# A minibinder for the aromatic patch of Spith_1087

A phenylalanine on a loop, just after a pair of glycines, is the landmark of this site on Spith_1087, a UPF0102 protein from Spirochaetaceae. The binder is a helical miniprotein of 65 residues. All structures and binding outcomes here are computer predictions based on a modelled interface, and none is a measurement.

Target sequence: MNRRAQGARGEEQAVSYLLAEGYRILERNFTGSAGEVDIIAVRGRTLVFVEVKSWKGFGMSDLEYALSPRKKERIVRTAREFLLRGGFDEERFDIRFDVVFIGRSGEVRHIPAAFDGTEDGTDCSGD

Starting binder: MKEKAEKLFKETMDKLQDLAIEKDDTDYVVMAVKVMKEYRKLVEEEGDHEKAIKFLEEVLKYLEQ

Co-folded model of the target and the binder:
């Protein structure tokens, strides 16, 4: 048994959870120039970029260790590449970055808005 | 052809996003992603801008019913 097979099982569990919560799945394993996003989903007017993590327990300290600042940056940049390629307007849609933890027994912990995509500071409007 | 294809693509995606919001219907977001993927395949992988234009014109025609 290899890591790819274990990761695919966890991702399937995350997809099943998101569908049950009323999300639609737009993409899986989207690869851009800056990195990858595990799941891209939508519910209402919110586009959600989801990182899926295998995990043995739950807690905020585990979230902090699960995603380094560099990993977050790569996810944000990859998400922006997806939005740009499709011409998705951030004024029409809310953008959110989530983490979904999958435990060994299939437990799901969904952390909505786990991190913020504003780290790049590209606002040129001058407000 | 390249400029026409890109202009039509932007028009199509904008219309799909407007419909998603106007109708409160995420099916239009799902369709937008499918259109984006097919368009990018046609222009980036196949280099066939004429086929991309025809595809987008069919999508726009469908959306105007």

The landmark is target Phe88. With Phe82, Phe93, Leu26 and Val42 it forms a hydrophobic patch, rimmed by Arg24, Arg45, Arg85, Arg92 and the acidic Glu27. Binder helix 1 runs along the Phe88 loop, while helix 2 crosses the target's strands and reaches the helix bearing Arg85. Each mutant is compared with the parent sequence, meaning the best design so far.

## The rim and the glycine turn

I21Y/V30I gives a much lower predicted affinity than the starting binder. In the parent, binder Ile21 rests against target Arg92, and binder Val30 against target Arg24 and Leu26. Both replacements add bulk, which may crowd these spots, but the mutant cannot be placed reliably on the target, so the cause stays open.

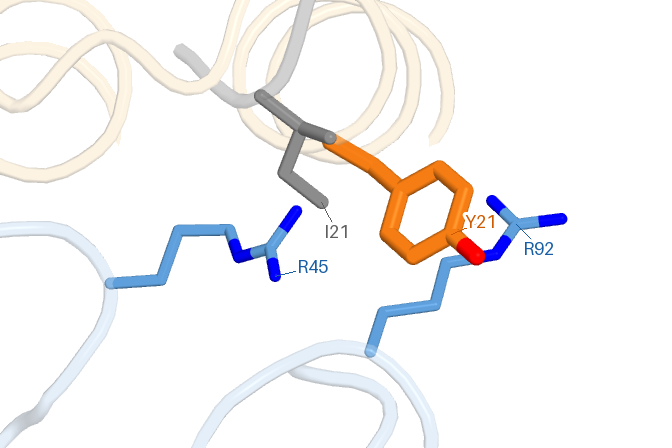
Binder replacement I21Y beside target Arg45 and Arg92, with the old side chain gray, the new one orange and target residues blue. Dashes in these pictures mark polar contacts in a single prediction; a bond that most other predictions lack is treated as absent in the text.

With M13Q/Q17H/D27P, predicted affinity is lower. Binder Gln13 trades methionine's packing for a hydrogen bond to the backbone of target Gly86. Binder His17 touches target Phe88 and Phe93 but lacks glutamine's hydrogen bonds to the loop backbone. Binder Pro27 leans on target Arg24 where aspartate made a salt bridge, and the bridge from binder Asp14 to target Arg92 also disappears. The lost charge pairs may matter, though this mutant alone cannot separate the replacements.

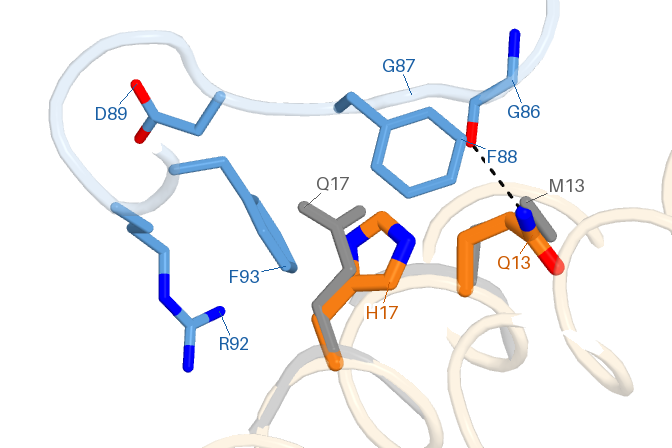
Q17H and M13Q along the target segment from Gly86 to Phe93.

Predicted affinity falls sharply for F9R. Binder Phe9 only grazes target Arg85 and Gly86, so lost contacts hardly explain the result, and the mutant has no dependable bound structure. Arginine might be repelled by target Arg85, or the phenylalanine might support the binder's own fold.

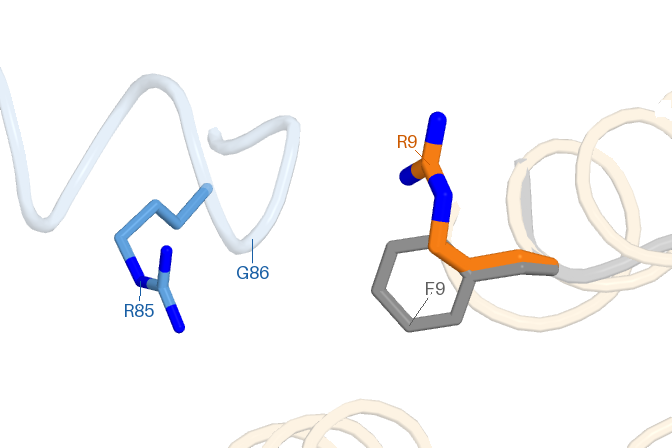
F9R, overlaid on the parent's pose, near target Arg85 and Gly86.

D18E/V33T/K37E leaves predicted affinity about the same, and the parent sequence is retained. Binder Glu18 preserves the salt bridge to target Arg92. Binder Thr33, shaped much like valine, still meets target Leu26 and Phe82 and exchanges Phe88 for Glu27. Binder Glu37 puts a negative charge beside target Glu27, where lysine formed a salt bridge. Either that bridge contributes little or the other replacements offset its loss.

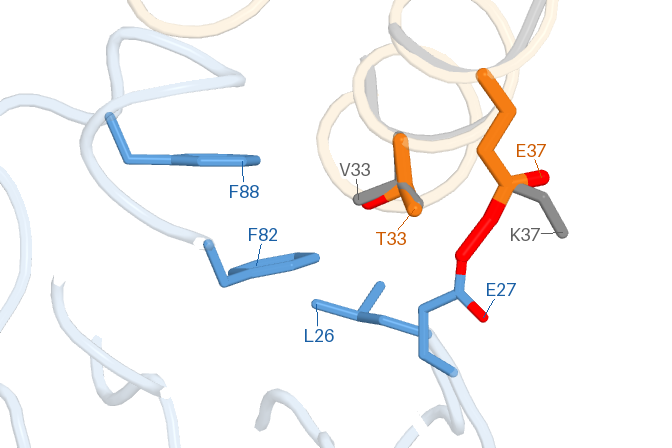
V33T and K37E with target Leu26, Glu27, Phe82 and Phe88.

For D14T/M36L, predicted affinity is far lower. The parent's Asp14 holds target Arg92 through a salt bridge and a backbone hydrogen bond, while its Met36 lies over target Phe82, Arg85 and Gly86. Threonine lacks the charge, and branched leucine lacks methionine's flexible reach. Either could be costly, but no trustworthy complex emerges to distinguish them.

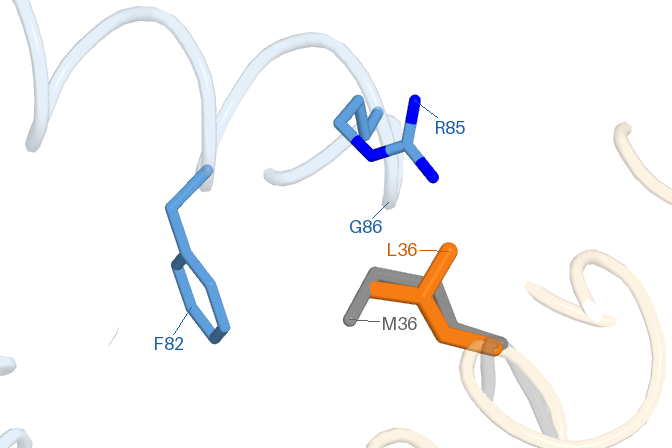
M36L, superimposed on the parent's pose, facing target Phe82, Arg85 and Gly86.

M13Q/Q17H has higher predicted affinity and becomes the parent sequence. Binder Gln13 hydrogen-bonds to the backbone of target Gly86, in place of methionine's packing on Gly86 and Phe88. Binder His17 loses the backbone bond to target Asp89 but keeps the one to Gly87, and nestles against Gly87, Phe88, Arg92 and Phe93. A polar ring plausibly suits this mixture of exposed backbone and aromatic side chains, although the credit belongs to the pair.

The earlier M13Q/Q17H/D27P differs only by its proline, which identifies D27P as the harmful replacement there. Proline removes the charge facing target Arg24 and may also distort binder helix 2.

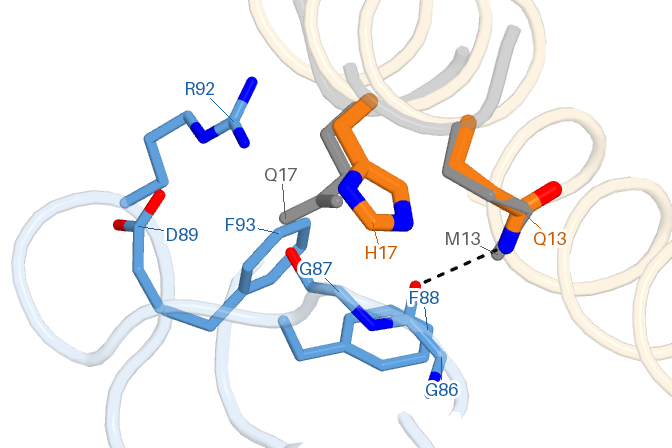
Q17H and M13Q beside target Gly86, Gly87, Phe88, Asp89, Arg92 and Phe93.

## The Arg85 helix and the adjoining loop

M36R lowers predicted affinity greatly. The binder's new arginine still touches target Arg85, bringing like charges together, but gives up methionine's contacts with Phe82 and Gly86. Binder Gln13 also loses its hydrogen bond, and binder Val33 leaves target Phe82. With binder Arg40 already beside target Arg85, this corner probably holds too much positive charge.

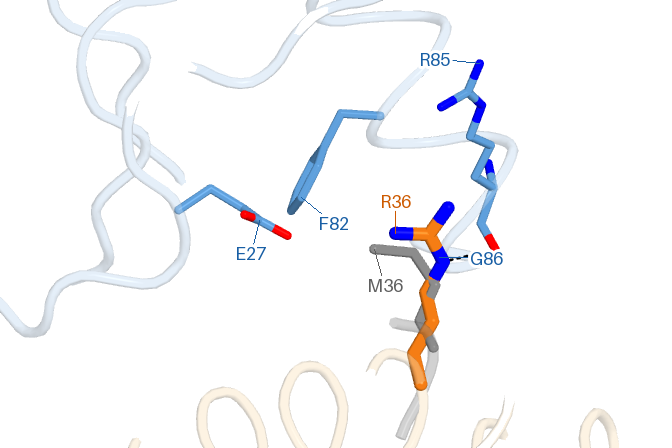
M36R among target Glu27, Phe82, Arg85 and Gly86.

The H17K mutant has a much lower predicted affinity. Binder Lys17 retains the hydrogen bond to target Gly87 and most of the packing, and adds a salt bridge to Asp89, but no longer touches Arg92. The contacts do not readily explain so large a drop. A flexible, charged chain may fit this aromatic, arginine-edged surface less well than a compact ring.

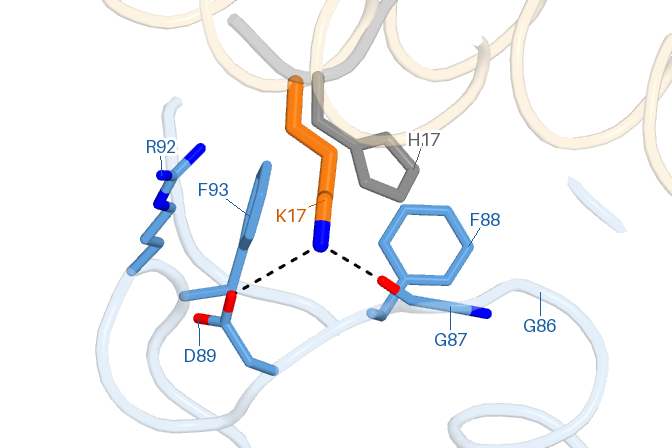
H17K with target Gly87, Phe88, Asp89, Arg92 and Phe93.

Q13L/E44M takes predicted affinity far below the parent's. Leucine cannot reproduce the side-chain hydrogen bond from binder Gln13 to target Gly86, and methionine cannot replace the salt bridge from binder Glu44 to target Arg85. Either polar loss could matter, but the mutant's placement is too uncertain to tell.

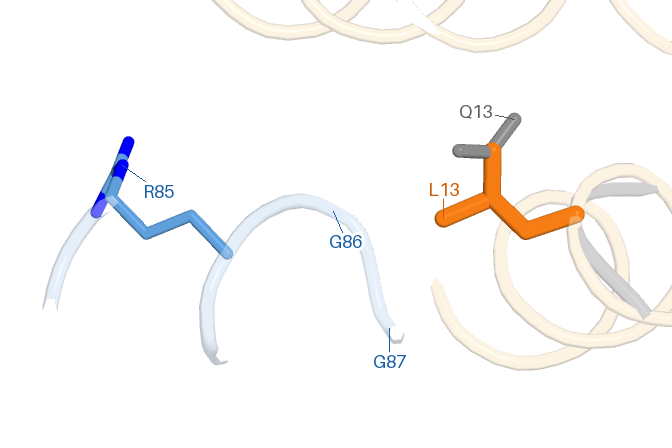
Q13L, laid over the parent's pose, near target Arg85, Gly86 and Gly87.

## Helix 2 across the strands and the target helix

Predicted affinity is essentially unchanged by V30R, which is not carried forward. Like valine, binder Arg30 lies against target Arg24 and Leu26, although it now shares Arg24's charge, and binder Val33 loses touch with target Phe82. Arginine's hydrocarbon stem may supply the packing while its tip reaches toward solvent.

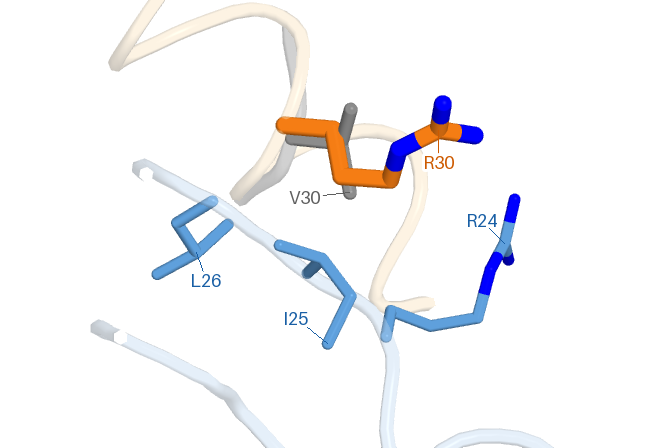
V30R over target Arg24, Ile25 and Leu26.

V29L raises predicted affinity and joins the parent sequence. Binder Val29 touches target Leu26, Val42, Phe88 and Phe93, whereas Leu29 settles on just Val42 and Phe93. The contacts alone do not explain the gain. Leucine may fit that part of the patch more snugly, and it generally favors a helix more than valine does.

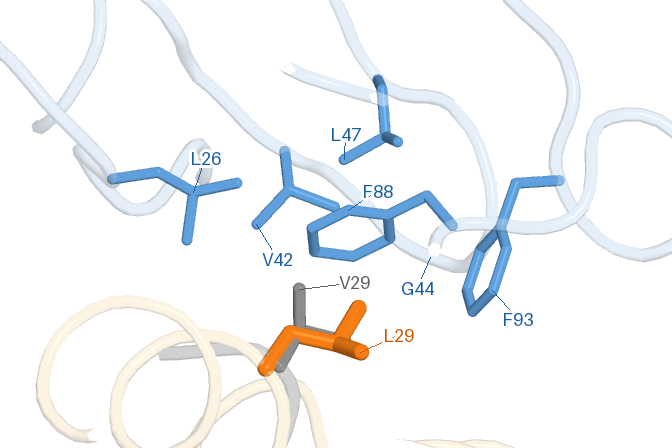
V29L amid target Leu26, Val42, Phe88 and Phe93.

With M36R/R40E/E57K, predicted affinity is higher, and all three replacements pass into the parent sequence. Binder Glu40 forms a salt bridge with target Arg85, where arginine had offered a backbone hydrogen bond but a like charge; binder Glu44 gives up its own bridge there. Binder Arg36 leaves target Phe82, stays against Arg85 and Gly86, and pairs with Glu27. Binder position 57, on helix 3, has no lasting contact with the target before or after.

Recall that M36R alone is strongly unfavorable in an earlier parent. Reversing the charge at binder position 40 probably makes Arg36 easier to accommodate, although Leu29 and Lys57 also distinguish the two mutants.

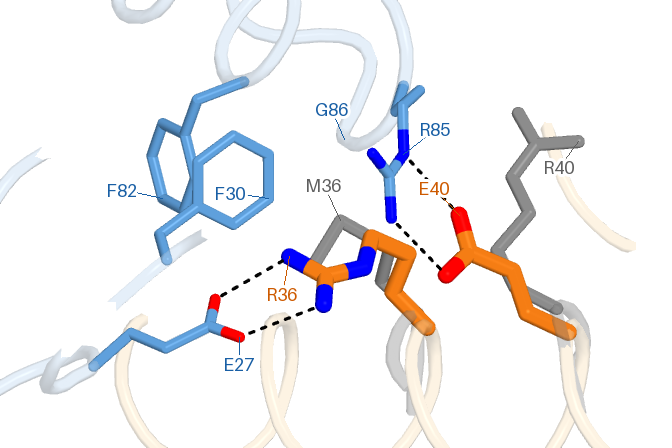
M36R and R40E with target Glu27, Phe30, Phe82, Arg85 and Gly86.

V33Y/E40Y brings a steep fall in predicted affinity. Binder Tyr33 keeps valine's contacts with target Leu26, Glu27 and Phe82 and adds a hydrogen bond to Glu27. Binder Tyr40 lies against target Arg85 and bonds to its backbone. However, the salt bridges from binder positions 36 and 40 both vanish, suggesting that the new hydrogen bonds are a poor exchange for those charge pairs.

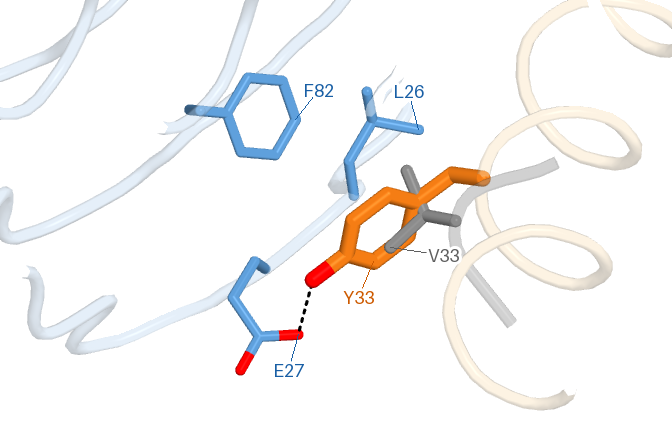
V33Y against target Leu26, Glu27 and Phe82.

For H17A/V33D, predicted affinity is lower. Binder Ala17 reaches only target Phe93, losing histidine's contacts with Gly87 and Phe88. Binder Asp33 keeps valine's neighbors but sets a carboxylate against hydrophobic target Leu26 and Phe82 and near acidic Glu27. Both the reduced packing and the misplaced charge could contribute.

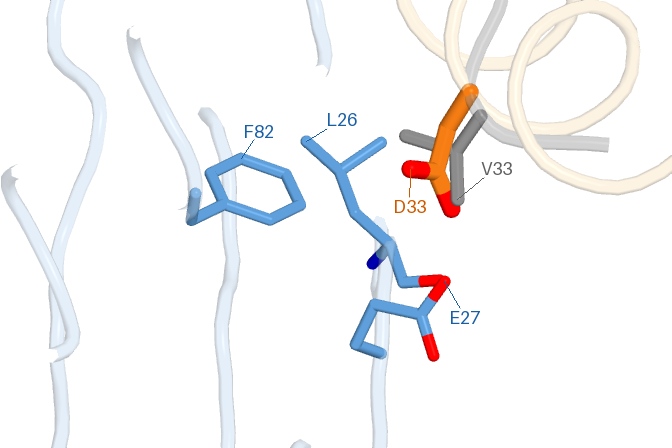
V33D beside target Leu26, Glu27 and Phe82.

## The Val42 surface and the surrounding arginines

T26I/L29W yields a far lower predicted affinity. Binder Ile26 abandons threonine's place on target Val42 and Gly44 for Arg24. Binder Trp29 spreads over target Arg24, Leu26, Val42 and Phe88 but loses Phe93, and the salt bridge from binder Asp27 to target Arg24 breaks. The large indole may push the helix out of position, though its effect is not isolated.

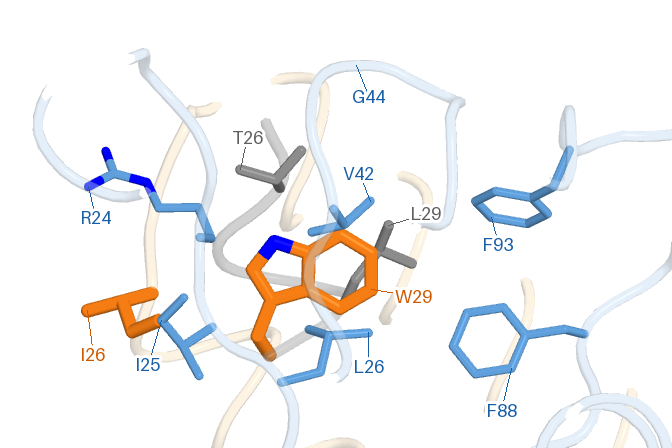
L29W and T26I with target Arg24, Leu26, Val42, Gly44, Phe88 and Phe93.

Predicted affinity is much lower for D27L/R36K/E40N. Binder Leu27 touches target Arg24 without pairing with its charge. Binder Lys36 remains on target Arg85 and Gly86 but no longer bridges to Glu27, and binder Asn40 loses Arg85 without finding another stable partner. Each replacement removes a salt bridge, so weaker charge complementarity is the likely cause.

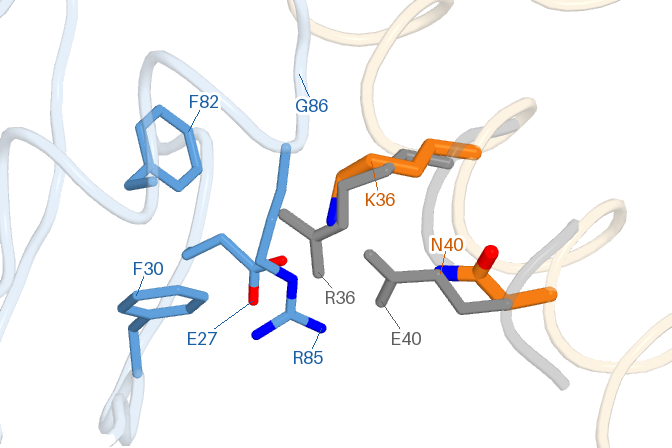
R36K and E40N near target Glu27, Phe82, Arg85 and Gly86.

I21W lowers predicted affinity. Binder Ile21 fits against target Arg45, Arg92 and Phe93, while tryptophan keeps only the arginines. Binder His17 also loses target Phe93. The broad ring may hold this end of helix 1 away from the hydrophobic patch.

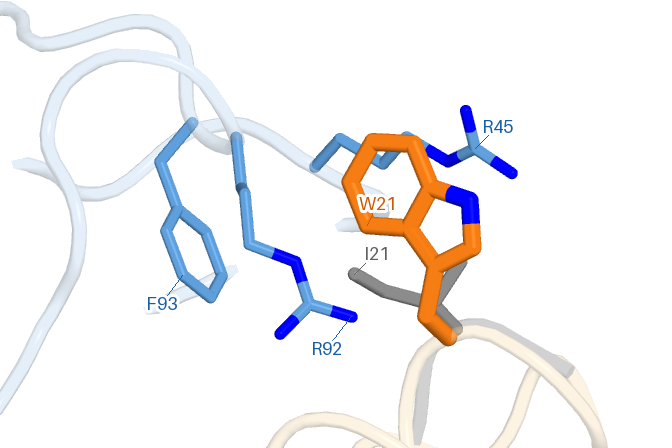
I21W with target Arg45, Arg92 and Phe93.

## The whole interface

The best design overall carries M13Q/Q17H/V29L/M36R/R40E/E57K. Its predicted affinity is much higher than the starting binder's, and its interface is modelled with confidence.

Final binder: MKEKAEKLFKETQDKLHDLAIEKDDTDYLVMAVKVRKEYEKLVEEEGDHEKAIKFLKEVLKYLEQ

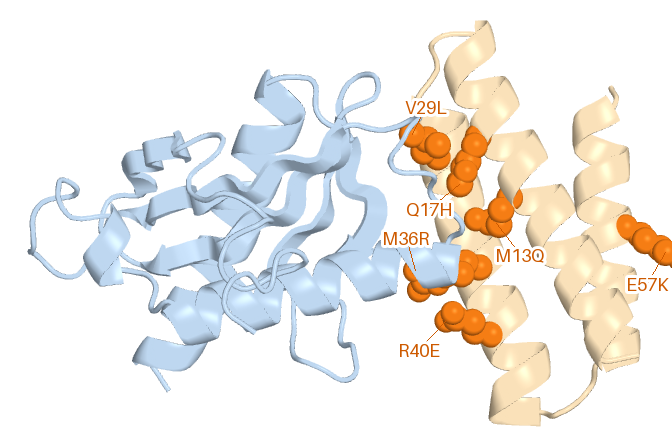
The final complex, with the target pale blue, the binder pale orange and side chains that differ from the start as orange spheres.

At the center, the predictions favor medium-sized hydrophobic side chains: binder Leu29 on target Val42 and Phe93, binder Ile21 on target Phe93 and its neighboring arginines, and binder Val33 on target Leu26 and Phe82. The small binder Thr26 sits alongside, on target Val42 and Gly44. Along the target's Phe88 loop they favor binder His17, introduced together with Gln13, although the glutamine keeps no steady contact in the final complex.

At the rim, they favor complementary charges. Binder Asp18, Asp27 and Glu40 face target Arg92, Arg24 and Arg85, respectively. Binder Arg36 pairs with target Glu27, but is favored only in a design that also has Glu40. Binder positions 30 and 37 appear more tolerant of changes in charge.

On the binder, the predictions argue against proline at 27, lysine at 17, arginine at 9, and arginines at both 36 and 40. Every mutant with a large aromatic at 21, 29 or 33 also has lower predicted affinity, though only I21W is tested alone. The favored binder covers the hydrophobic patch with compact side chains and keeps the surrounding salt bridges intact.